# Side-chain replacements in a minibinder against sorbose reductase SOU1

The target was sorbose reductase SOU1 from Saccharomycetales.

Target sequence: METPSSASMTIPSNQEPFQNPPGPALPARAPDLFSLAGKVCVITGAARGIGLAVAEAYAQSGAQVALWDLDPPVKAAANIADENGVKSKAYGGDVTDPDTVDRIVDEIVADFGTIDVFVANAGVNIPSGNILSELNRDGKRWNRIVDINLNGVFYCSRAVGRVFEKAGKGSLIFTGSMSGHIVNTPIEHSAYNTTKAAVIHLAKSLAVEFRGFARVNSVSPGYIDTGINGYVDPDIRRKWQDEIPLKREGQIKEIVGAYVFFASDASTYATGSDLVVDGGYTIR

Starting binder: MFKLNLELLKAFSEDAQEYFIELAELIINEGDPEKRARLIEQMRQQVNWAIIHEHPELPPWAKDVYSV

The predicted pose of the binder on its target:
Amino acid sequence: METPSSASMTIPSNQEPFQNPPGPALPARAPDLFSLAGKVCVITGAARGIGLAVAEAYAQSGAQVALWDLDPPVKAAANIADENGVKSKAYGGDVTDPDTVDRIVDEIVADFGTIDVFVANAGVNIPSGNILSELNRDGKRWNRIVDINLNGVFYCSRAVGRVFEKAGKGSLIFTGSMSGHIVNTPIEHSAYNTTKAAVIHLAKSLAVEFRGFARVNSVSPGYIDTGINGYVDPDIRRKWQDEIPLKREGQIKEIVGAYVFFASDASTYATGSDLVVDGGYTIR
Amino acid sequence: MFKLNLELLKAFSEDAQEYFIELAELIINEGDPEKRARLIEQMRQQVNWAIIHEHPELPPWAKDVYSV
Repeated sequence: METPSSASMTIPSNQEPFQNPPGPALPARAPDLFSLAGKVCVITGAARGIGLAVAEAYAQSGAQVALWDLDPPVKAAANIADENGVKSKAYGGDVTDPDTVDRIVDEIVADFGTIDVFVANAGVNIPSGNILSELNRDGKRWNRIVDINLNGVFYCSRAVGRVFEKAGKGSLIFTGSMSGHIVNTPIEHSAYNTTKAAVIHLAKSLAVEFRGFARVNSVSPGYIDTGINGYVDPDIRRKWQDEIPLKREGQIKEIVGAYVFFASDASTYATGSDLVVDGGYTIR
Repeated sequence: MFKLNLELLKAFSEDAQEYFIELAELIINEGDPEKRARLIEQMRQQVNWAIIHEHPELPPWAKDVYSV
């Protein structure tokens, strides 16, 4: 049996193909796509938890890092600098104050020369309870949660968005949550869930607005074991673990890779994306 | 009898402390046994949730911030 001719369809010789606009120049080797060498990365909520681990991972990947929390995490920043041989500085300020946010972003630019990556990770999961509770009648707790988790992200995005537009490049990363995708039962925290859904969608909206100069993405963590989870009531913890397809909570180290990816040249075609890292919790 | 342990309460954020105090007042003042039991379960859920999300190095016994 003869094989078909390898002759291909020809494009008419006097018709130019419709050009694909050029993308960024990229390193030749795949591991080099994930390097953060030469990048200046800002992380809010960086004093502990995921934010601190992201700052550590960024420094280990070659980035200079600005650690930002309500109280400046000076010791953590110094340890990162010592351990990784990179510039690392602490900043303190409330993300709910737009004048403070503008000032701190300006200070970081003055100190580091630019911002290449901004991780808006600052947030709270304070209790709010049932929306019909008398405790929620005046909306103060709702407003507090919205102010930190959503308005704070808005202020940071606006401040750093101007830096990215001037530079012609940037990566903006939001911390979402599994709770922006699915309602955890039986806990009642609709304010938190709403703010995380809103942040995930805000990343999509800003991906369009910042096209041409910056990418905007989110990471949505699931249940993460920080060590203290062992003191949660066994029936509550067992319920979470049973509902997670991987049958366990994630390690902090299993989350940071998503933030490295969105900060790096490995993700230059990713914008408006939400990377859910939850052991499969939200697909059930 | 529902009680808060005010020393253990201090281990939580000020926002969480305010919520737990206010929820405790609702529990103490609720006369309907079924509604009271639901409020106590909400306290349990919120305390356990705060433990994993307020990670400001809470002591291991922070879940004992209330008793029934």

All structures and effects on binding were computed, not measured.

## Step 1: E22I and L26I

In the starting design, the first template, helix 2 residues E22 and L26 rested against target L135, and E22 formed a salt bridge with target R141. When both became isoleucine, the predicted verdict was impaired binding. No reliable pose emerged. Isoleucine branches close to the backbone and may have suited this helix poorly.

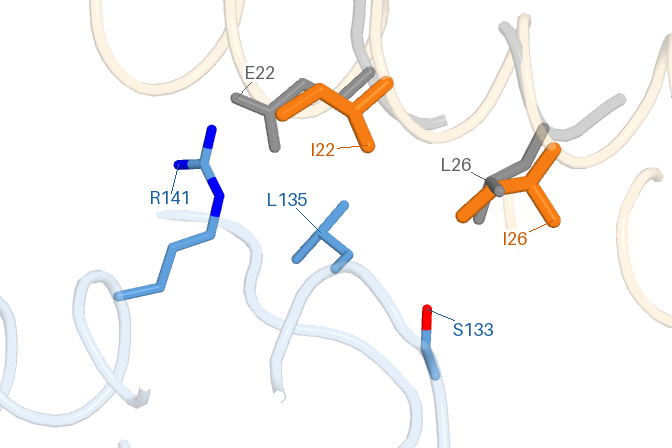
E22I and L26I near target L135 and R141, with old side chains gray, new ones orange and target residues blue. Here and below, any dashes link polar atoms that lie close in one sampled model; some don't hold up in repeat predictions, and the text doesn't count them.

## Step 2: Y19Q and E22W

Binder Y19 lay against target P127, S128, L135 and R141, a turn from E22 and its salt bridge. What these replacements did to predicted binding was weaken it. The placement became uncertain, perhaps through loss of the tyrosine's broad face or crowding by tryptophan.

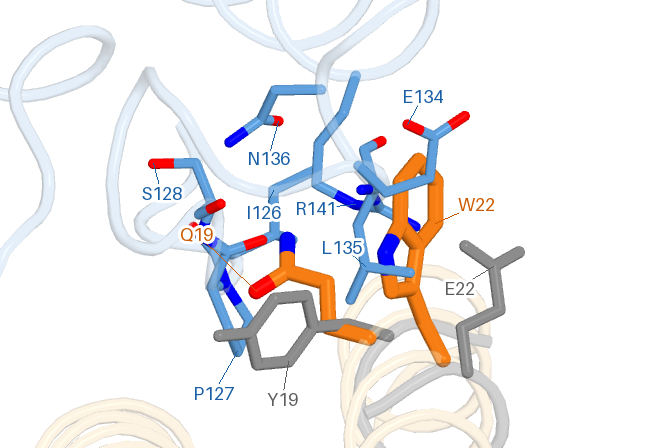
Y19Q and E22W, laid onto the earlier pose, near target P127, L135 and R141.

## Step 3: E22L and L26A

This step returned to the binder pair covering target L135. Predicted affinity was similar to that of the template, which stayed. L22 still met L135, A26 made no lasting contact, and binder Q42 gained hydrogen bonds to the target backbone at P186 and E188. Neither the E22 salt bridge nor the bulk of L26 seemed essential.

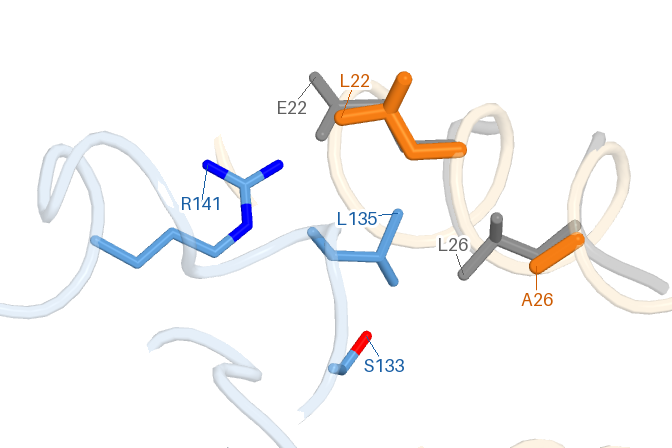
E22L and L26A beside target S133, L135 and R141.

## Step 4: Y19P and H55Y

Y19 covered the target's P127 patch, while binder loop residue H55 only grazed target R48, T226 and I228. With both replaced, the computed verdict was impairment. The model found no dependable pose. Proline lacks the backbone NH that helices use for hydrogen bonding, so it may have distorted helix 2.

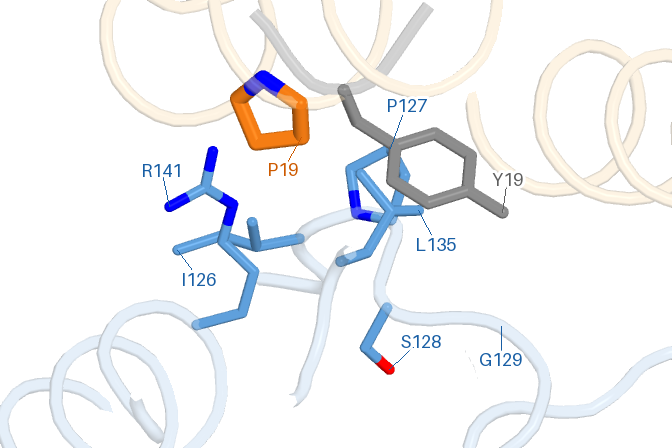
Y19P near target P127, S128, L135 and R141.

## Step 5: Y19E and L58N

Polar groups replaced the Y19 ring on target P127 and L135 and binder loop residue L58 on target I228. This greatly weakened predicted binding. The complex was poorly defined; any attraction between glutamate and target R141 apparently could not repay the lost nonpolar surface.

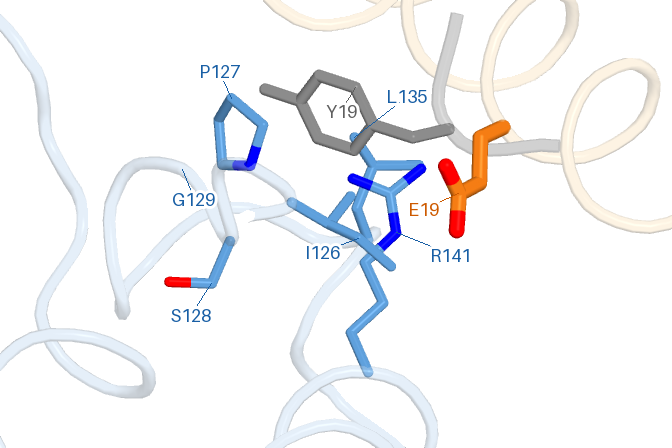
Y19E near target P127, L135 and R141.

## Step 6: E18Q and Q46A

Binder E18 brushed target R141. Q46, on helix 3, nestled against target P127 and I187 and hydrogen-bonded to the backbone of E188. The variant's expected affinity was lower than the template's, and its pose was unreliable. Alanine cannot make that side-chain hydrogen bond, a plausible cause, although E18Q may have contributed.

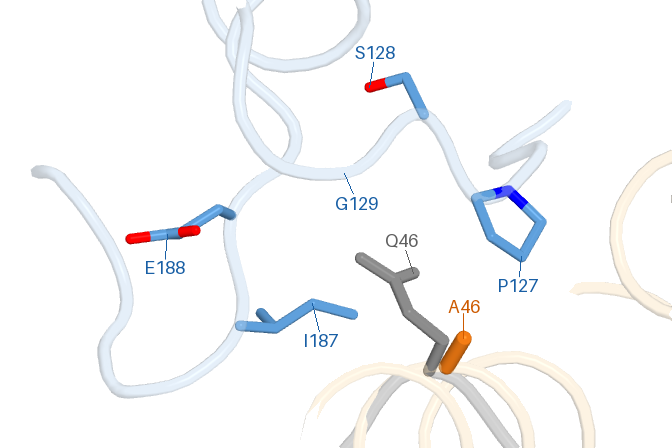
Q46A near target P127, I187 and E188.

## Step 7: Y19N and P60V

Y19 spanned target P127 to R141, and binder loop residue P60 leaned on target Y231. When these replacements were introduced, modelled binding was impaired. No clear arrangement was found. Asparagine probably covered too little of the patch, and losing proline may have loosened the loop.

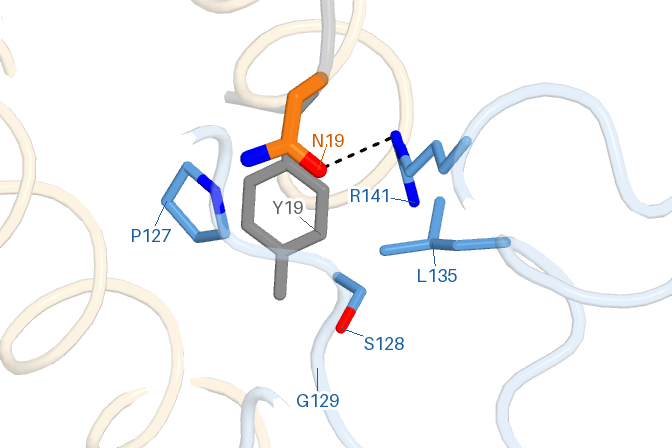
Y19N near target P127, S128 and L135.

## Step 8: S13F and I51M

Binder loop residue S13 had no stable partner, while I51 on helix 3 touched target I228. The pair weakened predicted binding. With no trustworthy pose, the contacts offered no explanation.

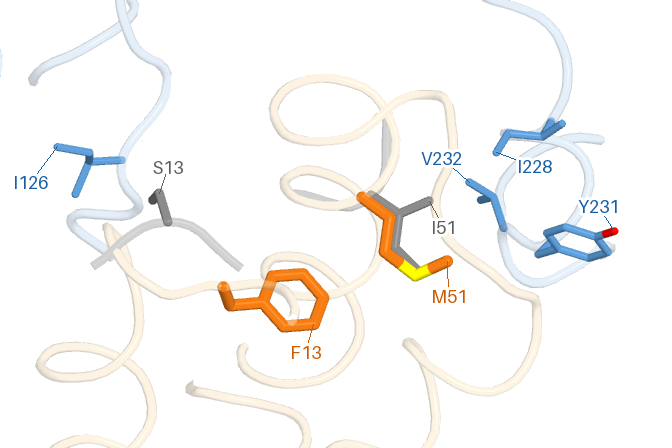
S13F and I51M with target I126, I228, Y231 and V232.

## Step 9: Y19W and R44S

Besides Y19 on the P127 patch, this step altered binder R44, which formed salt bridges with target D233 and D235 and touched I236. Computed affinity was far lower than the template's, with no settled pose. Serine removed a charge suited to those aspartates, and the larger tryptophan ring may not have fitted.

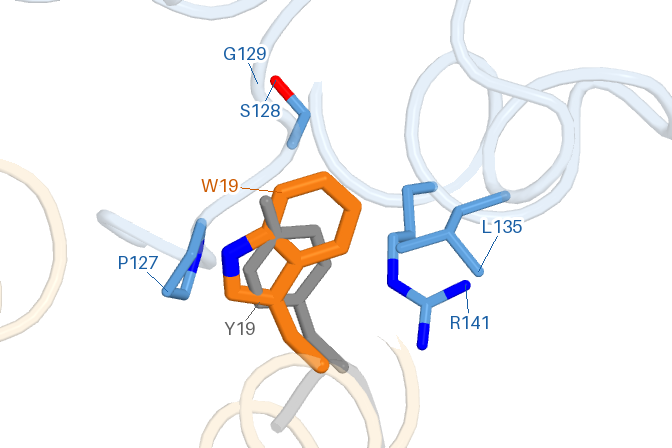
Y19W near target P127, L135 and R141.

## Step 10: Y19I and Q46F

Binder Y19 and Q46 both met target P127, and Q46 also bonded to the target backbone at E188. With both replaced, the predicted verdict was severe impairment. The binder could not be placed reliably. Extra hydrophobicity probably could not substitute for a flat ring and a well-placed amide.

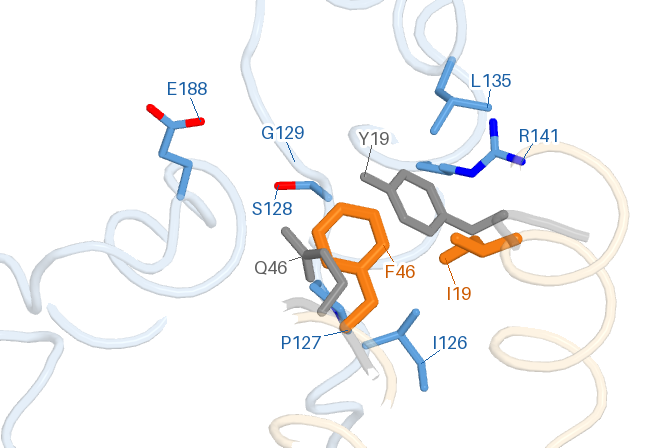
Y19I and Q46F around target P127 and E188.

## Step 11: E22Q and L26E

Binder E22 paired with target R141 and shared target L135 with L26. These replacements left predicted binding about as it was, and the template was retained. Q22 stayed on L135, E26 hydrogen-bonded to target S133, and binder E18 took over the bridge to R141. Such compensation may explain this edge's tolerance.

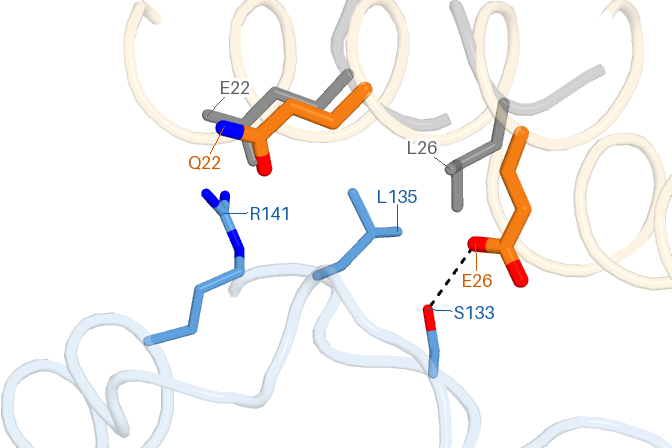
E22Q and L26E beside target S133, L135 and R141.

## Step 12: H55E and L58T

In the binder loop after helix 3, H55 skimmed target R48, T226 and I228, and L58 rested on I228. The variant's predicted affinity was far higher, and it became the template.

E55 and binder P59 now lay against I228, while T58 had no steady contact. Binder I51 shifted from I228 to target Y231 and V232, and P60 left Y231. The loop seemed to have settled into a better fit, perhaps helped by a negative charge near target R48, but neither replacement was tested alone.

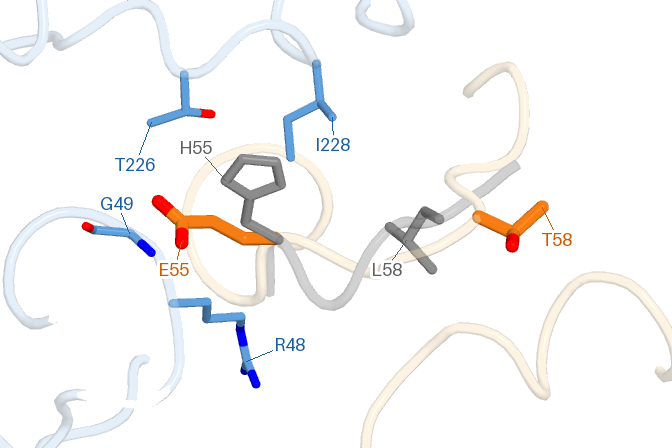
H55E and L58T near target R48, T226 and I228.

## Step 13: N48S and W49F

On helix 3, N48 touched target V232, D233 and I236, hydrogen-bonding to both side chain and backbone of D233. Binder W49 sat among target N125, N184, I187, H189 and Y223, with a hydrogen bond to H189. When both were replaced, the computed verdict was improvement, giving a new template.

S48 kept V232 and the backbone bond. F49 kept I187, H189 and Y223 and reached target W240. Binder Q42 gained backbone partners at target P186 and E188, although R44 lost its bridge to target D235. The smaller pair may have seated the helix more snugly.

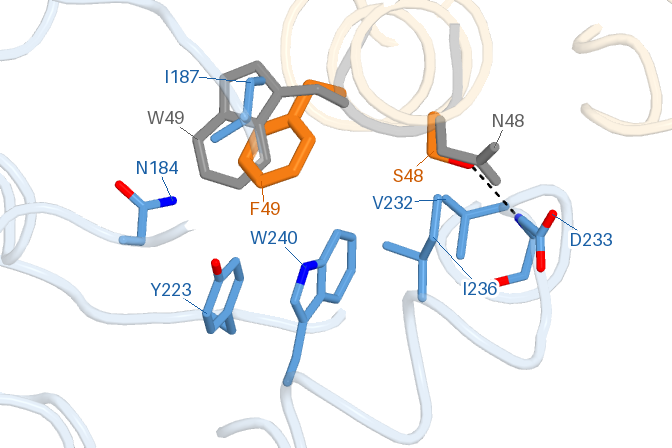
N48S and W49F among target I187, Y223, D233 and W240.

## Step 14: D15E and Q42N

Binder D15 touched target I126 and formed a salt bridge with R144. Binder Q42 hydrogen-bonded to the target backbone at P186 and E188. What this pair did to predicted binding was strengthen it, and both were carried forward.

E15 preserved the aspartate's contacts, whereas N42 lost the hydrogen bonds and merely brushed target G129. The contacts did not explain the gain, though glutamate generally favors helices more than aspartate does.

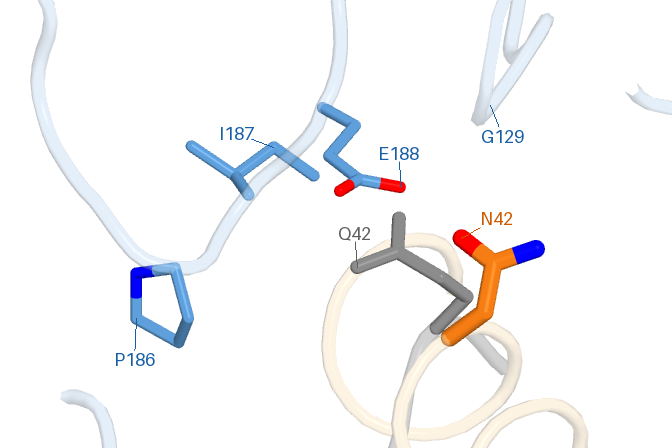
Q42N near target G129, P186 and E188.

## Step 15: E15I and H53R

Binder E15 held the bridge to target R144, while H53 on helix 3 hydrogen-bonded to target N125 and lay against Y192. Expected affinity fell far below the template's, and no credible pose remained. Isoleucine could not pair with R144, and the long, charged arginine may have overfilled the histidine's site.

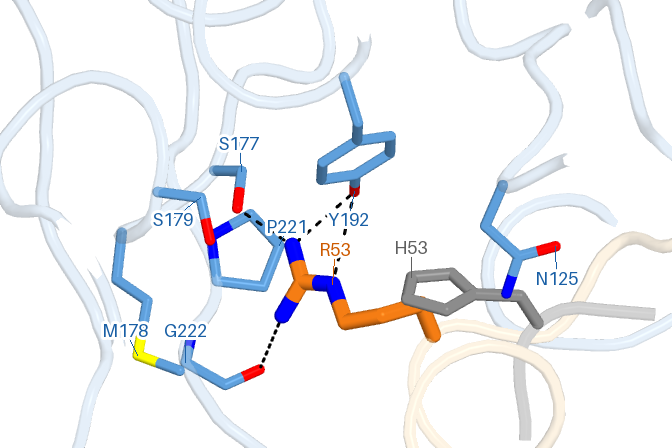
H53R near target N125 and Y192.

## Step 16: S48D and I52V

Binder S48 touched target V232 and I236 and bonded to the backbone of D233; binder I52 met target N229 and W240. With these replacements, the predicted verdict was impairment. D48 kept the backbone bond but brought a negative charge close to D233, and V52 no longer reached N229. Repulsion and looser packing probably outweighed the restored bridge from binder R44 to target D235.

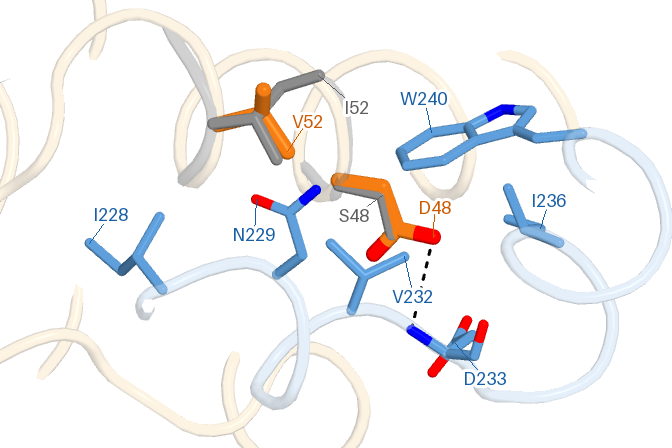
S48D and I52V near target N229, D233 and W240.

## Step 17: Y19V and S48F

Y19 covered target P127, S128, L135 and R141, and S48 held the target backbone at D233. The replacements sharply weakened predicted binding. V19 reached only P127 and S128. F48 added contact with target W240 but lost the hydrogen bond. Binder F20 left P127, L26 left L135, and E22 lost its salt bridge, suggesting that helix 2 had shifted.

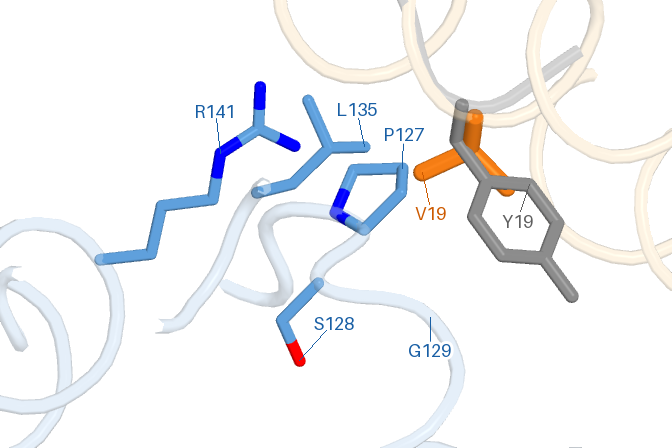
Y19V near target P127, S128, L135 and R141, with the old binder laid onto the new pose.

## The resulting design and what the predictions favored

The best design came from step 14 and carried D15E, Q42N, N48S, W49F, H55E and L58T. Its interface was confidently modelled, and its predicted binding was far better than the starting design's.

Final binder: MFKLNLELLKAFSEEAQEYFIELAELIINEGDPEKRARLIENMRQQVSFAIIHEEPETPPWAKDVYSV

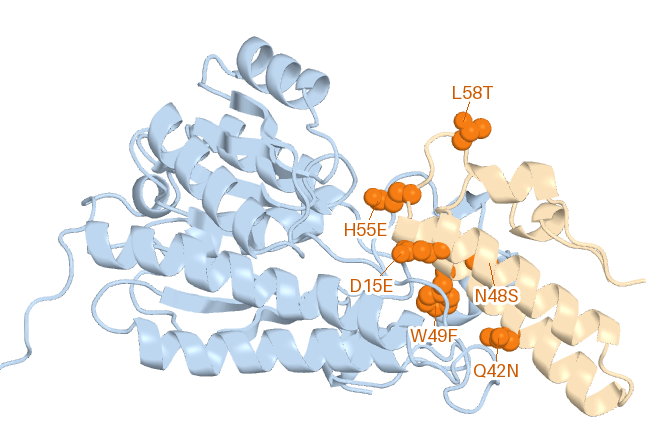
The final complex, with the target pale blue, the binder pale orange and side chains differing from the start as orange spheres.

On binder helix 2, the predictions favored an acid at 15 facing target R144 and tyrosine at 19 across target P127 and L135. Every variant lacking Y19 fared worse, although each carried a second replacement. Positions 22 and 26 were more forgiving.

On helix 3, they favored R44 beside target D233, Q46 bonding to the target backbone at E188, and a small, neutral hydrogen-bonding residue at 48. Binder F49 and I52 supplied nonpolar packing around target W240, I51 covered target Y231 and V232, and H53 met target N125 and Y192. The largest predicted gain came from E55 with T58; in the final model, E55 touched target R48 and I228 and hydrogen-bonded to T226.

Since replacements came in pairs, the cautions remained inferences: the predictions argued against losing Y19, placing isoleucine at both 22 and 26, removing the charges at 15 or 44 or the amide at 46, putting an acid or bulky ring at 48, and introducing arginine at 53.